Side-chain replacements in a nanobody against a STAS domain-containing protein

The target is a STAS domain-containing protein from Betaproteobacteria.

Target sequence: MAELVQFNVAERITEIANKWHVYGNVLVDNANLILNHSATFKMNGEIEVDFSGVDNVDTSALSLMLEWQRRAVAASCKIKFTNLPANLSSLADLYGIQDFIPLSFH

Starting nanobody, numbered sequentially rather than by an antibody scheme: QWQLVESGGGLVQAGGSLRLSCTASGFTFSNYIMGWYRQTAGNEREWVALIRPGGSTVYADSVKGRFTISRDNAKNTVYLQMNSLKPEDTAVYYCTATYLDFARGELDQYWGQGTPVTVSS

Predicted starting complex, target first:
């Protein structure tokens, strides 16, 4: 049986060690793909989710961060979210998500 | 079945006041972030004011000092007091309710049908 080979680097989220990289738009129509793929990632130690590759977002991006925080708590590991684009930072501040999820403005 | 019902919109002269109300049912009102968005012709909806379960408020810069959001949890109602109205405030005003469930990793957001406000010069 031939192995499935992935050539596609357009995946919305990748894992290198304990650093996750999110790419492209994070919208209601693709958030489940990102969430499902991240379920294959290891949840241990200290995890950084880097949003530097993210373009457009809606409130579904907040939903991903809520679920990832829930998974981290359940796994007794730390997670932080870095390099949030201005539109995501504005949504997070507007809805007060920073009271529950550690965010980095730099 | 959840429901958000806005009222209090209408026609008002510039410099006048209106008070919008939004009555909620079908969910635990006191746990929701309540808010108002507005939409002018040909533009996207924009947030105007939010009030959190603990009572803290946030206002868009364009309405600070003129608009006041408040809530009455006993009546399941959120209010927007709009003073010193300008023609630029002409829009359809939408009530929203937003719940962040950190334990379940969920975000629920409900929208009213909107109440039109026209500010004449």
């Amino acid at each position: 049986m031939a192995e499935l080979v992935q050539f596609n680097v357009a995946e919305r989220i990748t894992e290198i060690a304990n650093k996750w990289h999110v790419y492209g738009n994070v919208l209601v129509d693709n958030a489940n793909l990102i969430l499902n793929h991240s379920a294959t990632f290891k949840m241990n130690g200290e995890i950084e989710v880097d949003f530097s590759g993210v373009d457009n977002v809606d409130t579904s991006a907040l939903s991903l961060m809520l679920e990832w925080q829930r998974r981290a708590v359940a796994a007794s590991c730390k997670i932080k979210f870095t390099n949030l684009p201005a539109n995501l930072s504005s949504l997070a501040d507007l809805y007060g998500i920073q009271d529950f999820i550690p965010l980095s403005f730099h | 079945q959840w429901q958000l019902v806005e009222s209090g919109g209408g026609l008002v002269q510039a410099g006048g006041s209106l008070r919008l109300s939004c009555t909620a049912s079908g969910f635990t009102f006191s746990n929701y972030i309540m808010g108002w968005y507005r939409q002018t012709a040909g533009n996207e909806r924009e947030w105007v004011a939010l009030i959190r379960p603990g009572g803290s408020t946030v206002y868009a810069d364009s309405v600070k000092g003129r608009f006041t959001i408040s809530r009455d949890n006993a009546k399941n109602t959120v209010y927007l007091q709009m003073n010193s109205l300008k023609p630029e405030d002409t829009a359809v005003y939408y009530c929203t309710a937003t719940y962040l469930d950190f334990a379940r990793g969920e975000l629920d957001q409900y929208w009213g049908q909107g109440t039109p406000v026209t500010v004449s010069s």

All structures and binding effects described here come from computation, not from measurement.

Q: In the binder's CDR2, Arg52 hydrogen-bonds to the backbone of target Asp93 and Leu94, and Val58 rests against Leu94. In CDR3, Thr98 contacts target Tyr95. What does Arg52Leu + Val58Tyr + Thr98Val do?

A: It is predicted to weaken binding, so the starting nanobody remains the parent sequence. The design cannot be placed reliably on the target. Leucine cannot make arginine's side-chain hydrogen bonds, but any of the three replacements could be responsible.

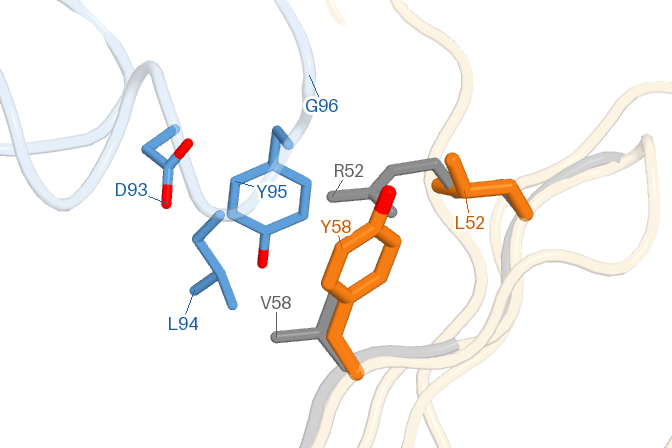
Arg52Leu and Val58Tyr are overlaid on the parent pose near target Asp93, Leu94 and Tyr95, with old side chains gray, new ones orange and target residues blue. Throughout, dashed lines are the polar contacts of just the one model drawn; only those that persist from model to model count as bonds in the text.

Q: Binder Leu50 lies against target Leu94 and Tyr95, Arg52 bonds to the nearby target backbone, and Gly105 grazes target Ser63, Leu66, Glu67 and Arg70. How does Leu50Met + Arg52Met + Gly105Phe fare?

A: Predicted affinity is lower, and the parent sequence stays. The pose is uncertain. Losing the arginine's hydrogen bonds is again plausible as a cause, but nothing separates it from the other changes.

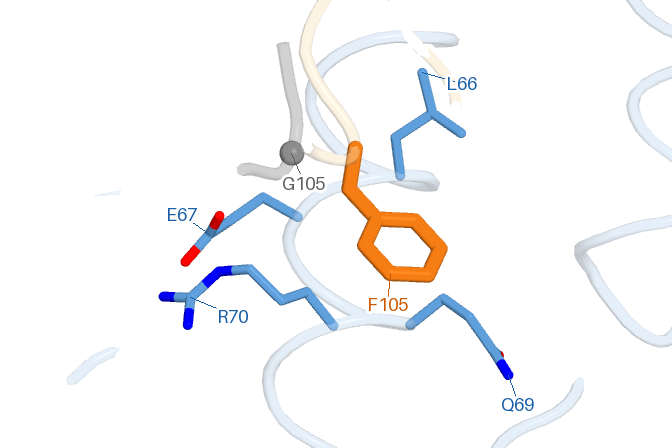
Gly105Phe is shown beside target Leu66, Glu67, Gln69 and Arg70.

Q: Binder Thr98 touches the target's Tyr95. What happens with Thr98Ala alone?

A: This replacement is predicted to destabilize the complex and is dropped. No dependable structure emerges, though alanine may be too short to support the tyrosine ring.

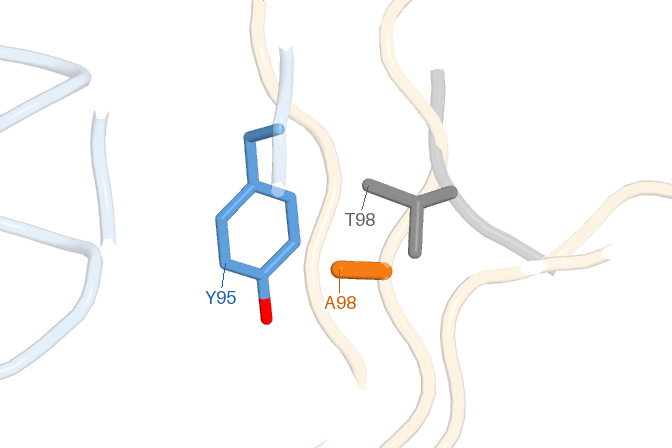
Thr98Ala is shown next to target Tyr95.

Q: Ile33, in the binder's CDR1, also meets target Tyr95, while binder Val58 meets target Leu94. What follows from Ile33Val + Val58Thr?

A: The pair is predicted to weaken binding and is not kept. Its contacts cannot be assigned with confidence. One replacement removes a carbon and the other swaps a methyl for a hydroxyl, so either could reduce nonpolar packing.

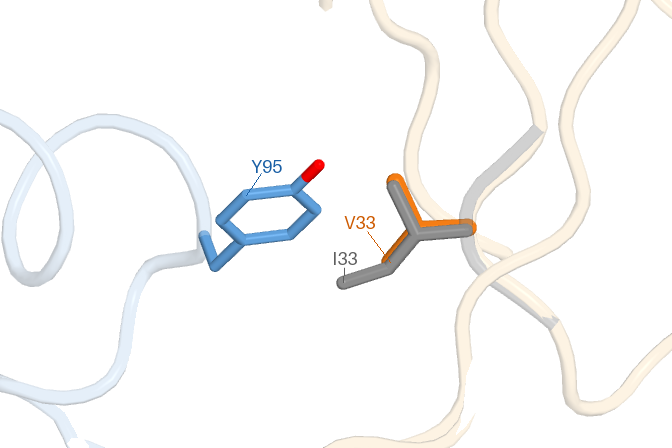
Ile33Val is overlaid on the parent pose beside target Tyr95.

Q: Binder Leu50 contacts target Leu94 and Tyr95, and binder Leu107 contacts target Thr59 and Leu62. What about Leu50Tyr + Leu107Asn?

A: Predicted affinity is lower, leaving the parent sequence in place. Without a trustworthy pose, crowding by the tyrosine and loss of a greasy contact at binder position 107 are only possibilities.

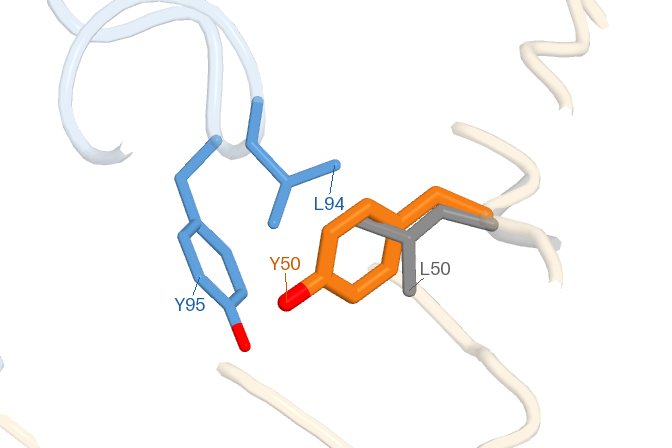
Leu50Tyr is overlaid on the parent pose near target Leu94 and Tyr95.

Q: Binder Leu50 and Leu100 both lean on target Tyr95, and binder Gln109 hydrogen-bonds to it. What does Leu50Tyr + Leu100Met + Gln109Ser do?

A: The design is predicted to destabilize the complex and is set aside. Its geometry is unresolved, and with three neighbors of one tyrosine changed together, none can be singled out.

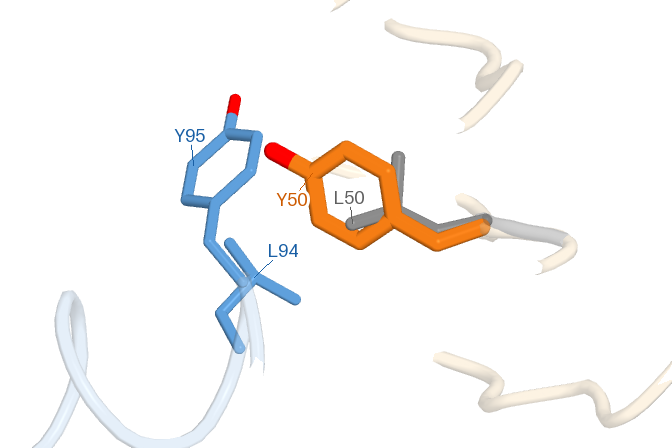
This design's Leu50Tyr is laid onto the parent pose with target Leu94 and Tyr95.

Q: Binder Gly105 only brushes the target helix at Ser63, Leu66, Glu67 and Arg70. How does Gly105Asp fare?

A: Aspartate is predicted to weaken binding, so glycine stays. There is no reliable pose to inspect. Although target Arg70 offers an opposite charge, a carboxylate may sit poorly beside acidic Glu67 and nonpolar Leu66.

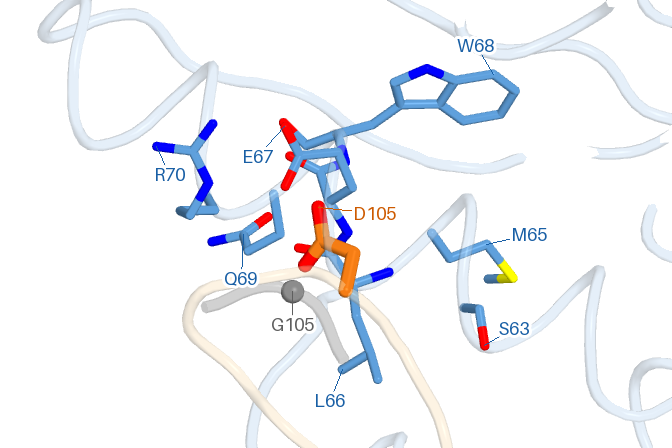
Gly105Asp is overlaid on the parent pose along the target helix carrying Ser63, Leu66, Glu67 and Arg70.

Q: Binder Thr98 touches target Tyr95, binder Gln109 hydrogen-bonds to it, and binder Arg104 skims target Glu67 and Arg70. What comes of Thr98Ala + Arg104Leu + Gln109Val?

A: Predicted affinity is lower, and the parent sequence is retained. The placement is uncertain. Thr98Ala is unfavorable by itself, so this says little about its companions.

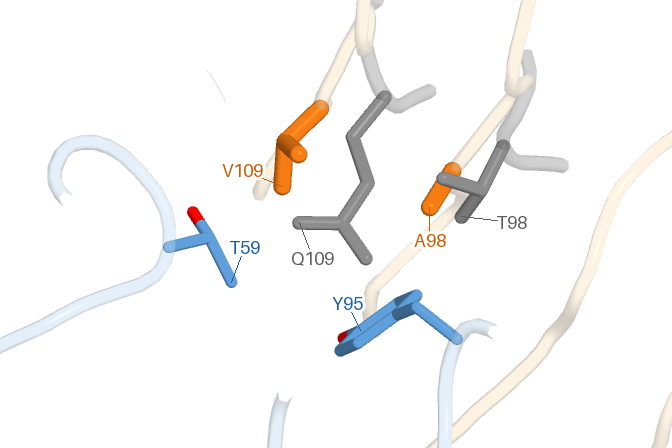
Gln109Val and Thr98Ala are shown with target Thr59 and Tyr95.

Q: Binder Leu50 sits against target Leu94 and Tyr95, Arg104 just reaches target Glu67 and Arg70, and Leu107 meets target Thr59 and Leu62. What about Leu50His + Arg104Tyr + Leu107Gly?

A: These replacements are predicted to destabilize the complex and are discarded. The model settles on no clear arrangement, but giving up two leucines plausibly costs hydrophobic contact.

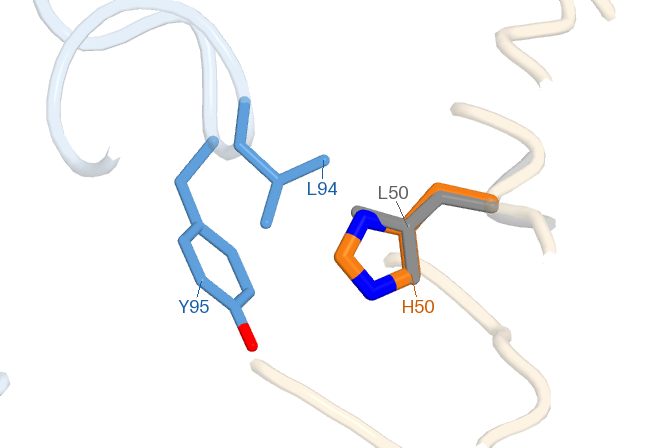
Leu50His is overlaid on the parent pose beside target Leu94 and Tyr95.

Q: Binder Phe102 lies on a nonpolar patch of target Leu66, Ile97 and Phe100. What does Phe102Glu do?

A: Predicted affinity is about the same, and the parent sequence stays. The glutamate keeps only the Phe100 contact. Elsewhere, binder Ile33 reaches target Leu94, while target Arg70 gains a contact with binder Glu106 and a hydrogen bond to the backbone of binder Gly105. These gains may offset the lost ring.

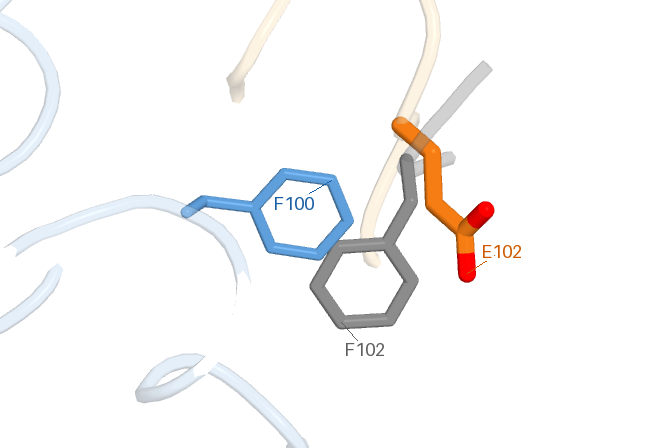
Phe102Glu is shown by target Phe100, with the parent binder laid onto the new pose.

Q: Binder Gly105 still makes only glancing contact with target Ser63, Leu66, Glu67 and Arg70. How does Gly105Trp fare?

A: Tryptophan is predicted to strengthen binding, and this design becomes the parent sequence. The indole spreads over target Leu66, Gln69, Arg70, Phe100 and Ile101. Binder Ile33, Trp47 and Leu100 also gain contacts with target Leu94, Leu91 and Leu66, respectively. A broad ring probably covers surface that glycine leaves bare. The earlier phenylalanine here came with two other replacements, which may have masked any benefit.

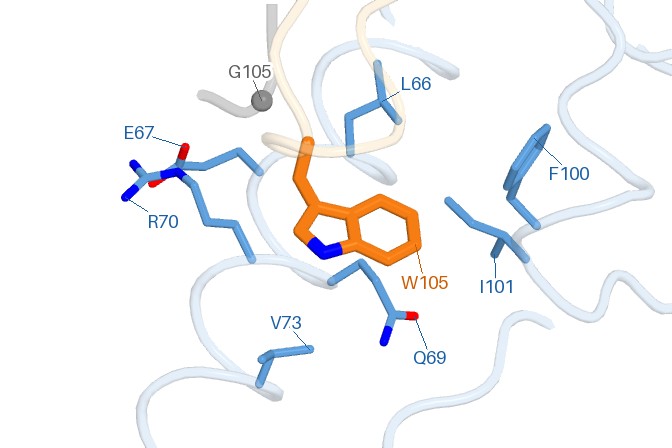
Gly105Trp is shown among target Leu66, Gln69, Arg70, Phe100 and Ile101.

Q: Binder Ile33 now touches target Leu94 and Tyr95, Val58 touches target Ser90 and Leu94, and Thr98 touches target Tyr95. What follows from Ile33Phe + Val58Ile + Thr98His?

A: Predicted affinity is far higher, and all three enter the parent sequence. Phe33 keeps the same partners, Ile58 adds target Leu91, and His98 contacts target Thr59 and Tyr95 while hydrogen-bonding to the latter. Binder Leu107 picks up Tyr95 as binder Leu50 loses it. The binder also gives up Trp47's hydrogen bond to the target Val57 backbone and Leu100's contact with target Leu66. Larger side chains seem to fill this region better, though the credit belongs to the set.

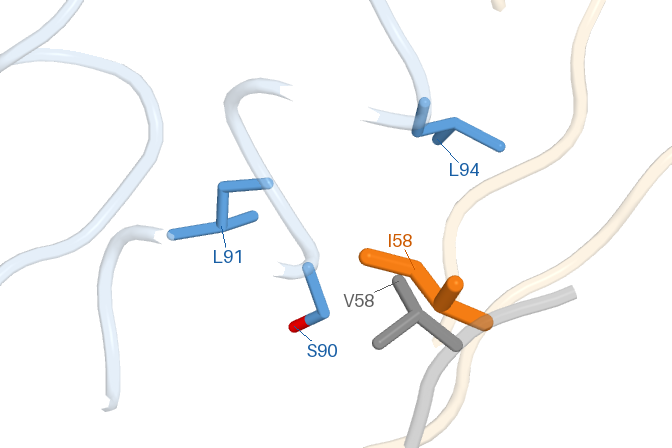
Val58Ile is shown with target Ser90, Leu91 and Leu94.

Q: Binder Phe102 still covers target Leu66, Ile97 and Phe100. What happens with Phe102Ile?

A: Binding is predicted to be essentially unchanged, so the replacement is not adopted. Isoleucine holds only Phe100, and binder Leu100 and Leu107 lose target Tyr95 and Ser63, respectively. As with glutamate, the result suggests that the ring is dispensable.

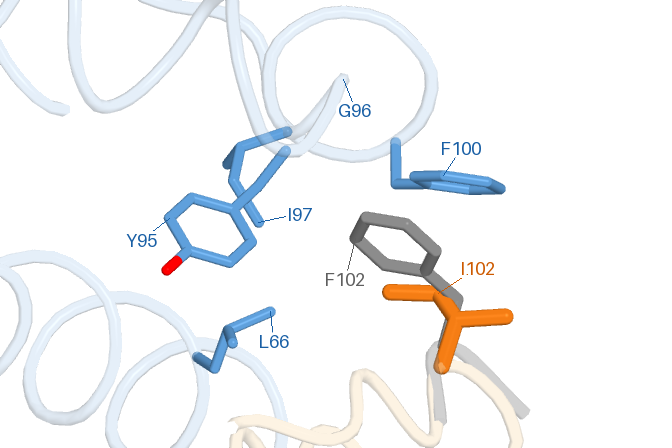
Phe102Ile is shown near target Leu66, Ile97 and Phe100.

Q: Binder Phe102 has those same partners, and binder Gln109 now hydrogen-bonds to target Thr59 and Ser63. What does Phe102Ile + Gln109Glu do?

A: The pair is predicted to stabilize the complex and is carried forward. Ile102 again contacts only target Phe100, while Glu109 loses the hydrogen bonds and merely grazes target Val28 and Thr59. Binder Leu100 shifts from target Tyr95 to Leu66, and binder Leu107 leaves target Ser63. Since Phe102Ile alone is neutral, Gln109Glu appears to make the difference, at least in this pairing. The contacts do not explain why.

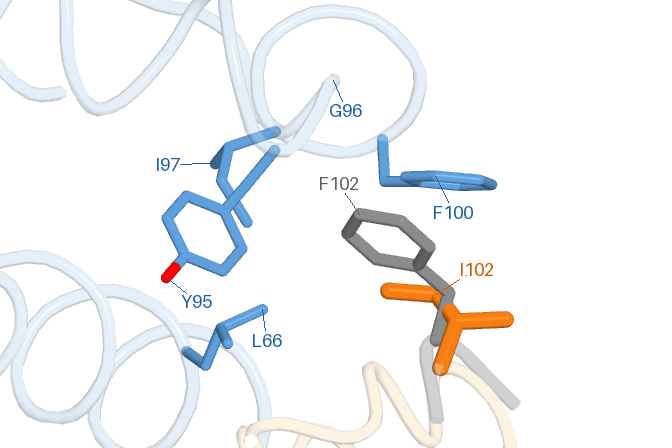
This design's Phe102Ile is shown with target Leu66, Tyr95, Ile97 and Phe100.

Q: Binder Phe33 meets target Tyr95, His98 bonds to that tyrosine and touches target Thr59, and Trp105 covers target Leu66, Gln69, Arg70 and Ile101. What about Phe33Val + His98Asp + Trp105Ile?

A: This is predicted to weaken binding greatly, and the parent sequence stands. Val33 still touches Tyr95, but Asp98 leaves it and hydrogen-bonds to Thr59. Ile105 reaches target Leu66, Glu67 and Arg70, missing Gln69 and Ile101. In the binder's framework, Tyr37 loses target Val28 and its hydrogen bonds to Thr59, while Glu44 and Trp47 find target Asn25 and Asn87, respectively. Removing three rings may let the binder shift out of a snug fit.

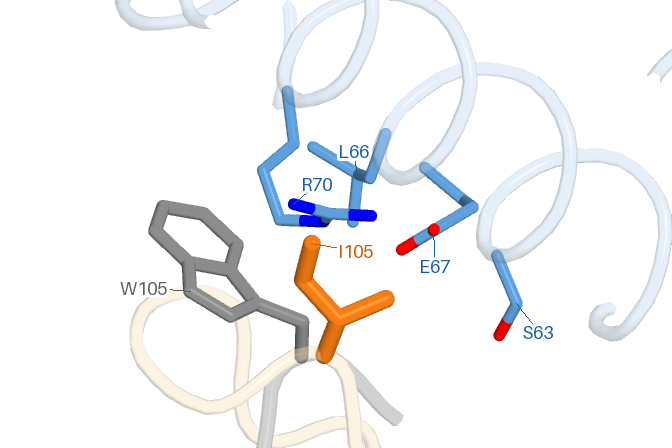
Trp105Ile is shown by target Ser63, Leu66, Glu67 and Arg70, with the parent binder laid onto the new pose.

Q: Binder Phe33 and His98 flank target Tyr95, and binder Ser56 lightly touches target Leu94. How does Phe33Val + Ser56Gly + His98Asp fare?

A: Predicted affinity is lower, so none is kept. Val33 and Asp98 both contact Tyr95, the aspartate with a hydrogen bond, and Gly56 remains peripheral. Binder Tyr37 and Leu50 lose packing against target Val28 and Thr59, respectively. A hydrogen bond to Tyr95 apparently is not enough. The steeper loss in the preceding design points to Trp105, although the two also differ at binder position 56.

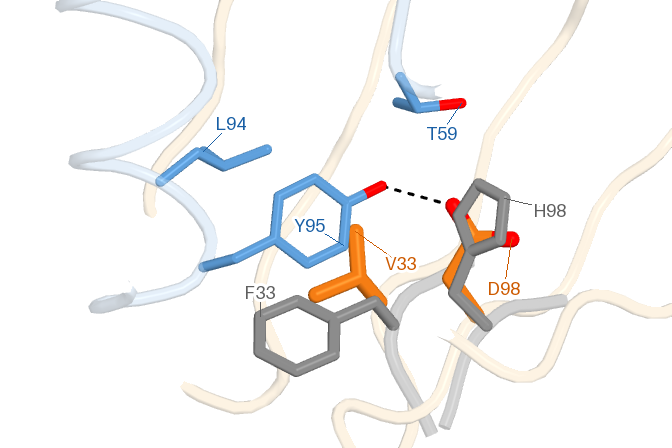
His98Asp and Phe33Val are shown with target Thr59, Leu94 and Tyr95.

Q: Binder Arg52 bonds to the backbone of target Asp93 and Leu94, and binder Leu107 nestles against target Leu62 and Tyr95. What comes of Arg52Ser + Leu107Asn?

A: The design is predicted to destabilize the complex severely and is dropped. Ser52 touches Leu94 without the backbone bonds, and Asn107 trades its partners for a hydrogen bond to target Ser63 and contact with Leu66. Binder Tyr37, Leu50 and His98 each lose an interaction with target Thr59, although Phe33, Leu100 and Ile102 gain contacts elsewhere. Probably one or both replaced residues act as anchors.

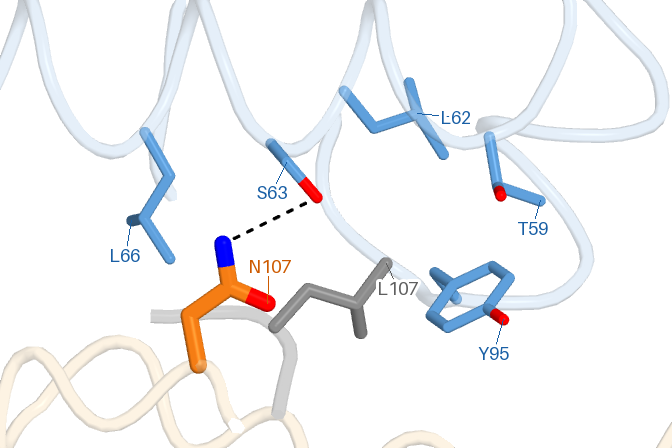
Leu107Asn is shown among target Thr59, Leu62, Ser63, Leu66 and Tyr95.

The best design overall carries Ile33Phe + Val58Ile + Thr98His + Phe102Ile + Gly105Trp + Gln109Glu. Its predicted affinity is far higher than the starting nanobody's, and its interface is modelled with confidence.

Final sequence: QWQLVESGGGLVQAGGSLRLSCTASGFTFSNYFMGWYRQTAGNEREWVALIRPGGSTIYADSVKGRFTISRDNAKNTVYLQMNSLKPEDTAVYYCTAHYLDIARWELDEYWGQGTPVTVSS

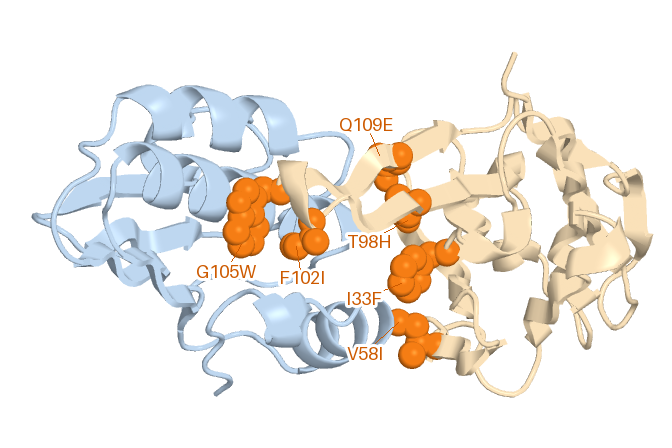
The final complex is shown with the target pale blue, the binder pale orange and the side chains that differ from the start as orange spheres.

The predictions favor a binder that encloses target Leu91, Leu94 and Tyr95. Binder Phe33, Ile58 and His98, favored as a set, supply bulk and a ring that can hydrogen-bond. Around them, Leu50 and Leu107 provide nonpolar contact, and Arg52 reaches the target backbone. Every design replacing one of these last three fares worse, though always alongside other replacements.

The clearest single preference is for tryptophan at binder position 105, across target Leu66, Gln69, Arg70 and Ile101, with binder Leu100 also meeting Leu66. The modelled interface includes the framework too: Tyr37 hydrogen-bonds to target Asp58 and Thr59, Arg45 forms a salt bridge with target Asp29, and Trp47 lies against target Asp58 and Leu91.

Binder position 102 is tolerant, and glutamate at 109 is favored alongside Ile102 for no evident structural reason. The predictions argue against alanine at 98, aspartate at 105, and combinations that shrink the side chains surrounding the target's Leu94 and Tyr95.